# Tuning a minibinder against an XRE family regulator

The target is an XRE family transcriptional regulator from Blautia obeum.

Target sequence: MITKENFGARLSELRVGGGQNSAGEMSLALGQNPSYINRIENGKALPSMQGFFSICEYLKITPAEFFNDEVEQPGEIRALVEKLQKLPQEQLRLVEQITEQFLNK

Starting binder sequence: MSEEDERLEELAEEAFDIAVRFIQAYLRAGDAELADEGAEGVFQAFENDEFTIEEKEEALERFREFADELEEEQ

Here is the predicted structure of the unmutated complex.
């Protein structure tokens, strides 16, 4: 479970693992000074609540997904689910079969 | 920095703490949708332009009491 002490580490995990811009580029995209994200990730600061919601919007995740440490990359999982929801049932069953083969090791 | 600005910063930190408490409590209960709804409710109350500082304080106190009750039920 993510705690306040682990907030910065979780932010770094989500930014880097999601293939997002550098910490400096993310800071500027949020309208902040270039060190903003780096300071949060290193435990030097916490965002305001508004800042936290803006971070979640940038990462395309929800606040609950940010704090749910059982899922490393919740945005990628949600994007995949959205694509799967558009598949006809026959193709979805094929994807299930392929996925099962990957999981059998 | 005015006294009002310092107080608003303190309330913003308190609001964030309460929102995190809702998220953690609802995630423990397995309800990510309520976790998100609870956090959004606290944020909207704090961001309400029609509230004075004292009204924001009162709203956050009610949310704190609810967070206390929610955590006790676990």
């Amino acid at each position: 479970m993510i705690t306040k002490e682990n907030f910065g580490a979780r932010l770094s995990e989500l930014r880097v693992g999601g293939g997002q811009n550098s910490a400096g580029e993310m800071s500027l995209a949020l309208g902040q000074n270039p060190s903003y994200i780096n300071r949060i990730e290193n435990g030097k600061a916490l965002p305001s609540m508004q800042g936290f919601f803006s971070i979640c919007e940038y990462l395309k995740i929800t606040p609950a997904e940010f704090f749910n440490d059982e899922v490393e990359q919740p945005g990628e999982i949600r994007a995949l689910v959205e694509k799967l929801q558009k598949l006809p049932q026959e193709q979805l069953r094929l994807v299930e079969q392929i996925t099962e083969q990957f999981l059998n090791k | 920095m005015s006294e009002e600005d310092e107080r608003l910063e303190e309330l913003a930190e308190e609001a964030f703490d309460i929102a995190v408490r809702f998220i953690q409590a609802y995630l423990r209960a397995g309800d990510a949708e309520l976790a998100d709804e609870g956090a959004e409710g606290v944020f909207q109350a704090f961001e309400n332009d029609e509230f004075t500082i004292e009204e924001k304080e009162e709203a956050l106190e009610r949310f704190r009491e609810f967070a206390d009750e929610l955590e006790e039920e676990q």

Every structure and every change in binding described here is computed, not measured.

## Around the target's Met49 and Phe53

Ala39, on the binder's second helix, grazes the target's Phe53. Would Ala39Gly strengthen the binder's grip? No, the predicted grip is far weaker, and the parent sequence stays. The variant has no reliably modelled position on the target. Glycine removes a methyl group and favors helices much less than alanine, so it may loosen both local packing and the helix.

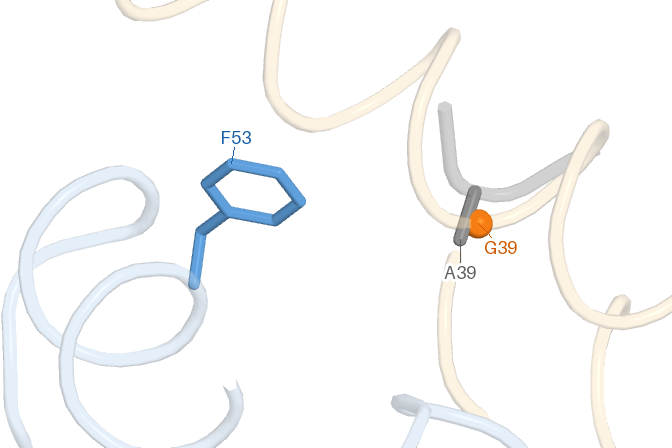
Ala39Gly beside the target's Phe53, with the old side chain in gray, the new one in orange and target residues in blue. These views use one predicted model apiece and draw its polar contacts as dashes; the text goes by what most predictions agree on, which may be fewer bonds.

The binder's Phe43, on the same helix, lies against the target's Met49, Gln50 and Phe53. Does Phe43Tyr make it a weaker binder? Not weaker but stronger, by prediction, and this variant becomes the parent sequence. Tyrosine keeps the same partners, so the contacts alone do not explain the gain. Its hydroxyl may suit the polar surroundings of Gln50 while the ring preserves the packing.

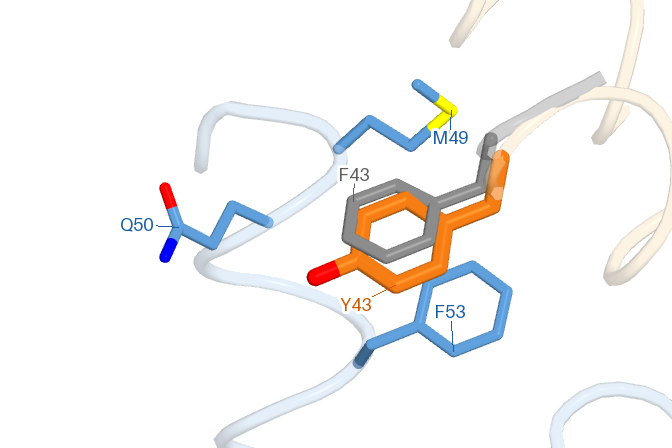
Phe43Tyr with the target's Met49, Gln50 and Phe53.

On the binder's first helix, Ala19 only brushes the target's Met49. Does Ala19Met cost any binding? No, it gains predicted binding and is carried forward. Methionine packs against the target's Met49, Phe52 and Phe53, and a salt bridge seen in the starting design, from binder Asp17 to target Lys4, returns. The long, flexible side chain probably fills hydrophobic space that alanine leaves empty.

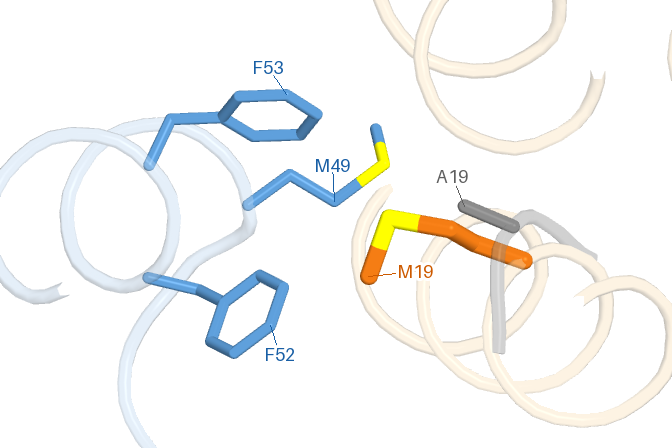
Ala19Met with the target's Met49, Phe52 and Phe53.

Val42, on the binder's second helix, also makes only glancing contact with the target's Met49. Does binding go down after Val42Ile? Yes, it is predicted to fall, so valine stays. Isoleucine engages Met49 no better, and the binder's Phe16 loses the target's Pro47 and Ser48. The extra carbon may nudge neighboring side chains out of place.

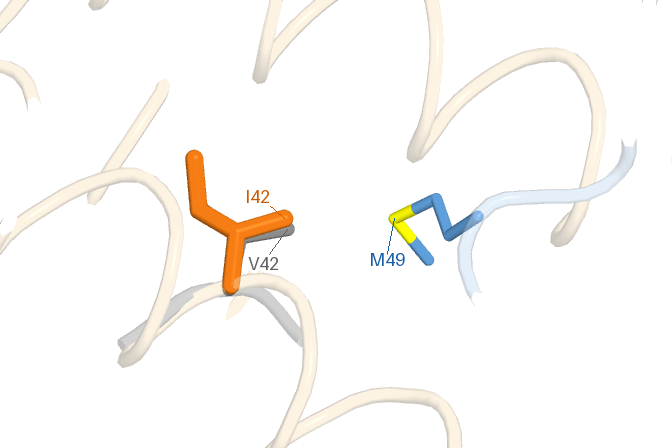
Val42Ile beside the target's Met49.

## Along the target's Phe67

Val20, on the binder's first helix, rests on the target's Phe67. Does Val20Thr weaken the interaction? No, the modelled interaction is essentially unaffected, and the parent sequence is retained. Threonine has a similar branched shape and still meets Phe67, suggesting that this position tolerates some polarity.

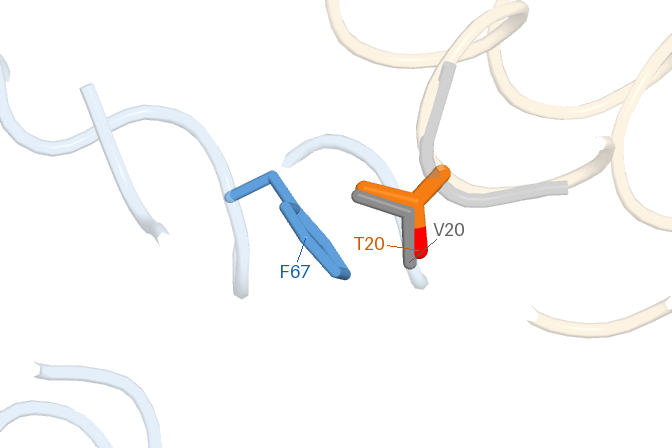
Val20Thr beside the target's Phe67.

Two turns along, the binder's Leu27 packs against the target's Phe67 and Asn68. Would Leu27Glu strengthen the grip? No, the computed grip weakens sharply, and leucine remains. Glutamate leaves both partners for the target's Ala64, while the binder's Gln24 loses its packing on the target's Met1. A charged carboxylate is probably a poor cover for an aromatic ring, and this end of the helix may shift as a result.

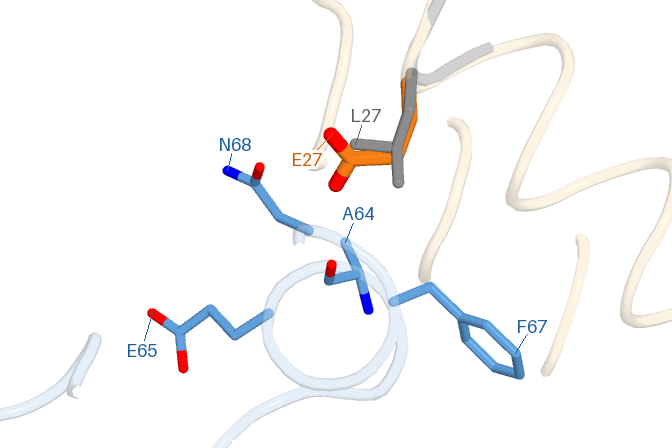
Leu27Glu with the target's Ala64, Glu65, Phe67 and Asn68.

## Across the target's hydrophobic face

The binder's Tyr43 contacts the target's Met49, Gln50 and Phe53, and its neighbor Phe46 leans on Met49. Do Tyr43Leu and Phe46Leu together make a weaker binder? Yes, a weaker one is predicted, and neither mutation is kept. Leu43 holds Met49 and Phe53 but misses Gln50, while Leu46 hardly reaches Met49. The binder's Val42 now packs on Met49, but its Ala15 no longer does. Leucines probably cover this surface less fully than rings, though the loss cannot be assigned to either mutation alone.

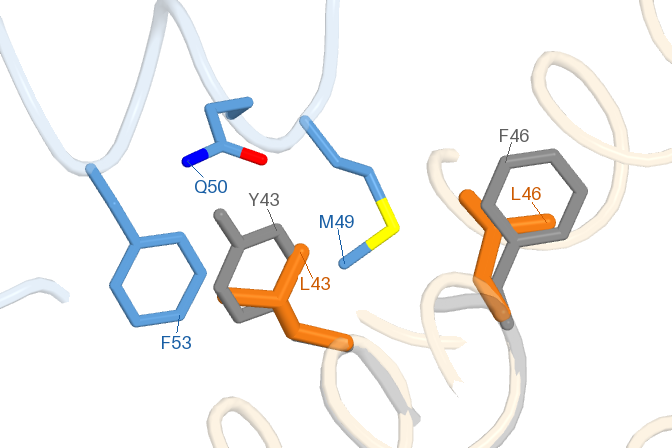
Tyr43Leu and Phe46Leu with the target's Met49, Gln50 and Phe53.

The binder's Val20 still sits against the target's Phe67. Does Val20Met cost any binding? No, predicted binding holds level, and the parent sequence is unchanged. Methionine keeps Phe67 and extends to the target's Thr3 and Lys4. Those added contacts may be too exposed to repay the cost of ordering a flexible side chain.

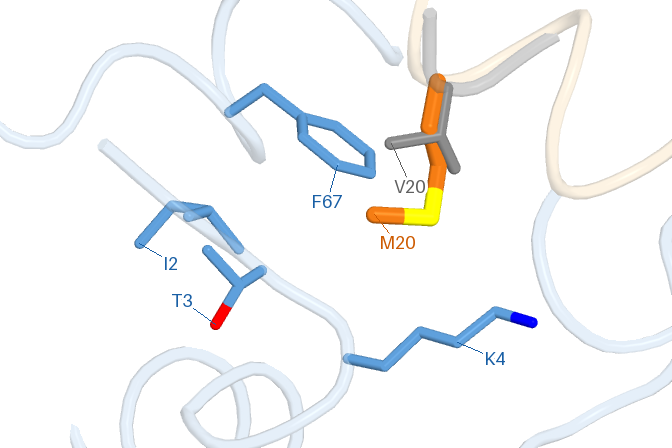
Val20Met with the target's Ile2, Thr3, Lys4 and Phe67.

Ala15, on the binder's first helix, nestles against the target's Met49. Does binding go down after Ala15Val? Yes, the prediction drops steeply, and alanine stays. Valine still touches Met49, but the binder's Phe16 comes away from the target's Pro47 and Ser48. The site seems too tight for a branched side chain, and valine's lower preference for helices may add to the penalty.

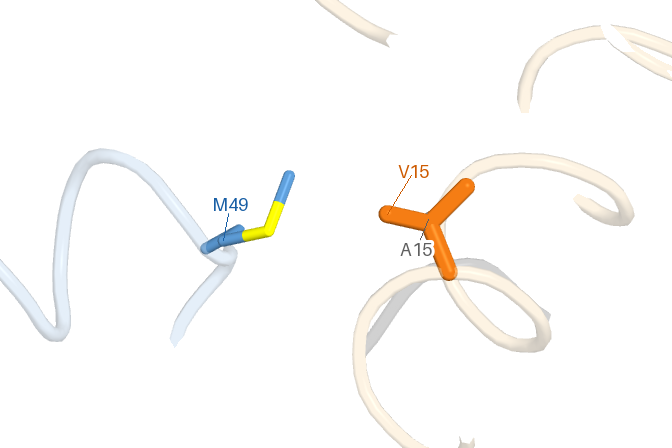
Ala15Val beside the target's Met49.

Glu40, on the binder's second helix, just skims the target's Phe53. Does Glu40Val weaken the interaction? No, the computed interaction is much the same, and the mutation is not adopted. Valine packs on Phe53, while the binder's Phe16 loses the target's Ser48. A small gain and a small loss may cancel.

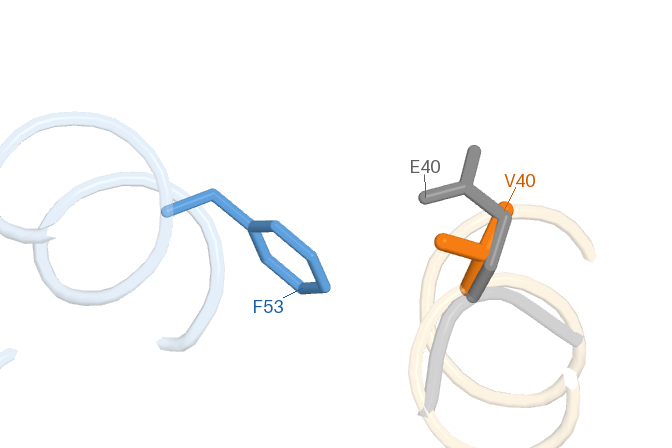
Glu40Val beside the target's Phe53.

Would Glu40Tyr, replacing that same light contact with Phe53, strengthen the grip? No, predicted binding stays roughly where it was, so glutamate remains. Tyrosine packs against the target's Phe53 and Pro63. Since charged, branched and aromatic residues fare alike, this position probably lies at the rim, where extra contact counts for little.

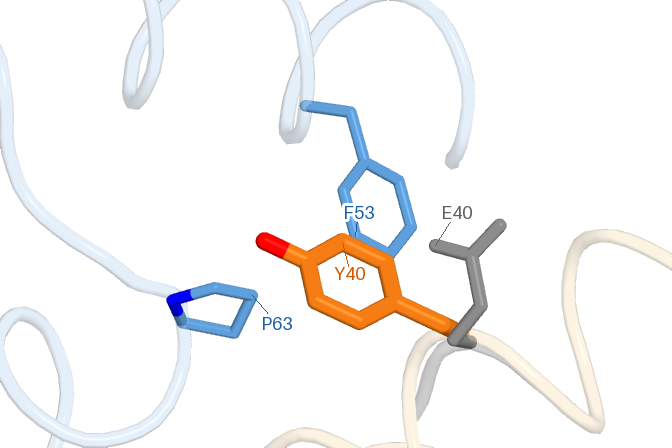
Glu40Tyr with the target's Phe53 and Pro63.

The binder's Tyr43 spans the target's Met49, Gln50 and Phe53. Does Tyr43Glu make a weaker binder? Yes, it is expected to bind more weakly, and tyrosine is kept. Glutamate retains Met49 and Phe53 but loses Gln50, and the binder's Phe16 slips off the target's Pro47. Both non-aromatic replacements miss Gln50, which suggests that a ring fits best. Placing a charge beside hydrophobic residues may also hurt.

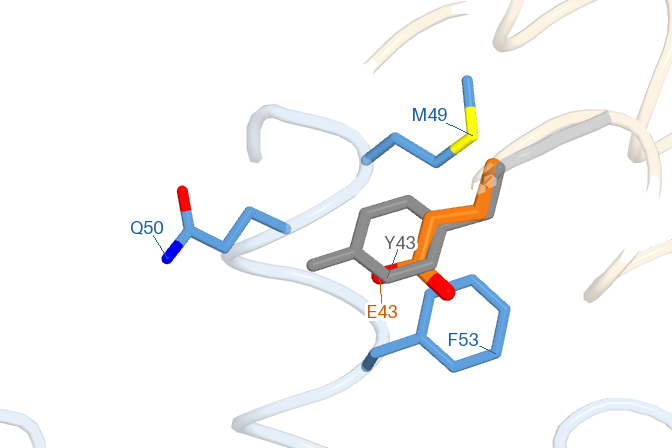
Tyr43Glu with the target's Met49, Gln50 and Phe53.

## The binder's loop and the ends of the target patch

Thr52, in a binder loop, has no lasting contact with the target. Does Thr52Ser cost any binding? No, modelled binding holds, and the parent sequence stands. Serine makes no steady contact either, as might be expected of a conservative change away from the interface.

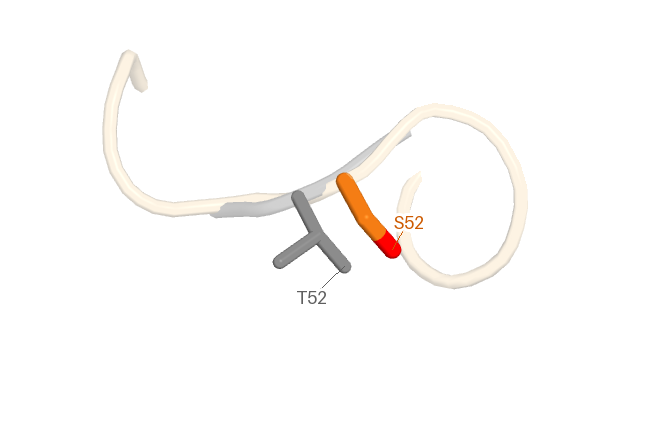
Thr52Ser, with no target residue close enough to be drawn.

On the binder's second helix, Asp36 packs on the target's Thr62 and Ala64 and hydrogen-bonds to Thr62 and the Ala64 backbone, while Glu40 grazes the target's Phe53. Does binding go down after Asp36Glu and Glu40Asp together? Yes, predicted binding falls a long way, and both are discarded. The variant cannot be placed on the target with confidence. Both charges are conserved, so geometry is the likelier cause: a longer side chain at 36 may overshoot its hydrogen-bond partners. Position 40 tolerates other mutations, which points toward 36, but neither change is tested alone.

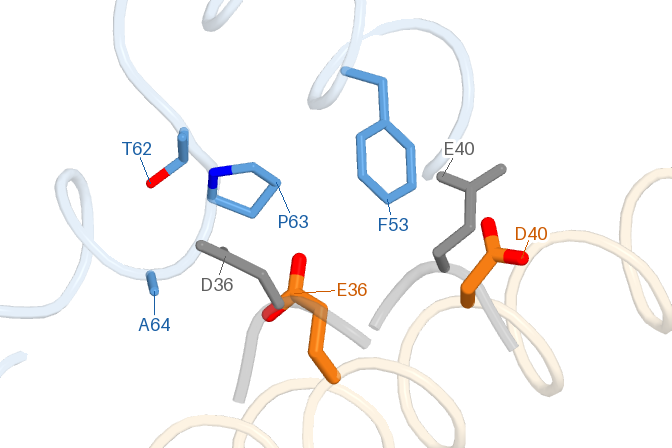
Asp36Glu and Glu40Asp with the target's Phe53, Thr62, Pro63 and Ala64.

On the binder's first helix, Gln24 packs on the target's Met1 and hydrogen-bonds to the Ile2 backbone, while Ala29 has no regular target contact. Do Gln24Asn and Ala29Glu together weaken the interaction? No, the predicted interaction tightens, and both enter the parent sequence. Asn24 keeps the packing and the hydrogen bond, Glu29 stays clear of the target, and the binder's Phe16 loses the target's Phe52. These contacts do not account for the gain, and neither mutation can be credited separately.

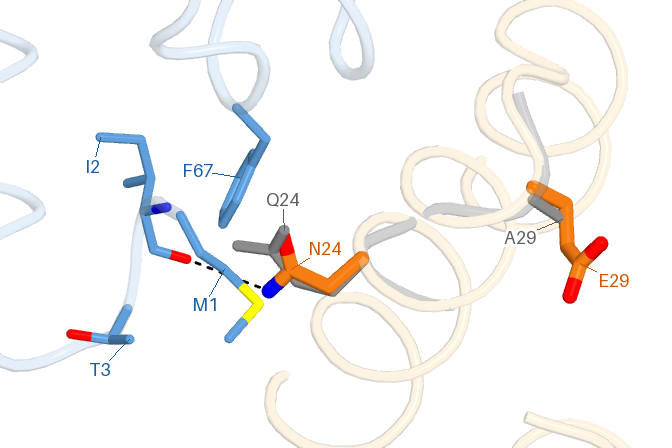
Gln24Asn and Ala29Glu with the target's Met1, Ile2, Thr3 and Phe67.

Nearby, the binder's Arg28 lightly touches the target's Met1. Would Arg28Val strengthen the grip? No, computed binding is about the same, and arginine stays. Valine's contact with Met1 is just as slight, so neither length nor charge seems important here.

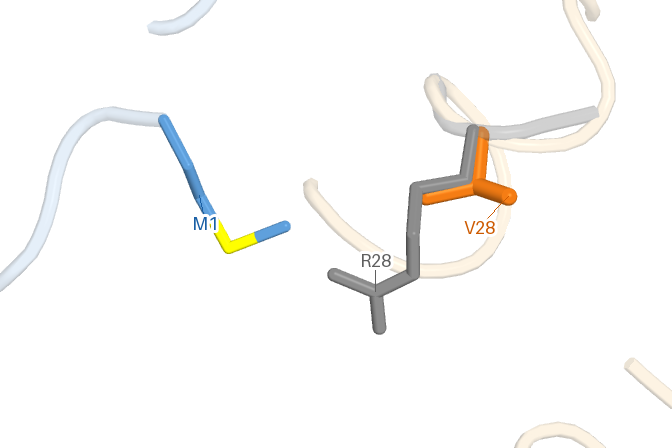
Arg28Val beside the target's Met1.

## The binding surface as a whole

The best design carries Ala19Met, Gln24Asn, Ala29Glu and Phe43Tyr. It is predicted to bind far better than the starting design, with a confidently modelled interface.

Final binder sequence: MSEEDERLEELAEEAFDIMVRFINAYLREGDAELADEGAEGVYQAFENDEFTIEEKEEALERFREFADELEEEQ

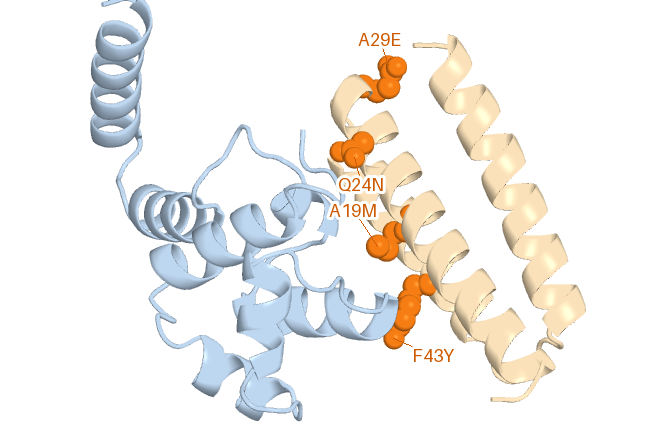
The whole final complex, with the target in pale blue, the binder in pale orange and the side chains that differ from the start as orange spheres.

The predictions favor close hydrophobic cover of the target's Met49, Phe52 and Phe53. On the binder, that means a long nonpolar side chain at 19, tyrosine at 43, and aromatic rings retained at 16 and 46. Small residues belong among them, with alanine at 15 and 39 and valine at 42. The target's Phe67 is covered by binder residues 20, 23 and 27: position 27 prefers leucine to glutamate, whereas 20 accepts valine, threonine or methionine.

Polar contacts border this core in the favored model. Binder Asp36 meets the target's Thr62 and Ala64 backbone, an amide at 24 meets the Ile2 backbone, and Asp17 pairs with Lys4. Binder positions 28, 40 and 52 look permissive, but the tested single mutations bring no predicted gain. The predictions argue against added bulk at 15 or 42, glycine at 39, negative charge at 27 or 43, replacing the rings at 43 and 46 together with leucine, and exchanging the acids at 36 and 40.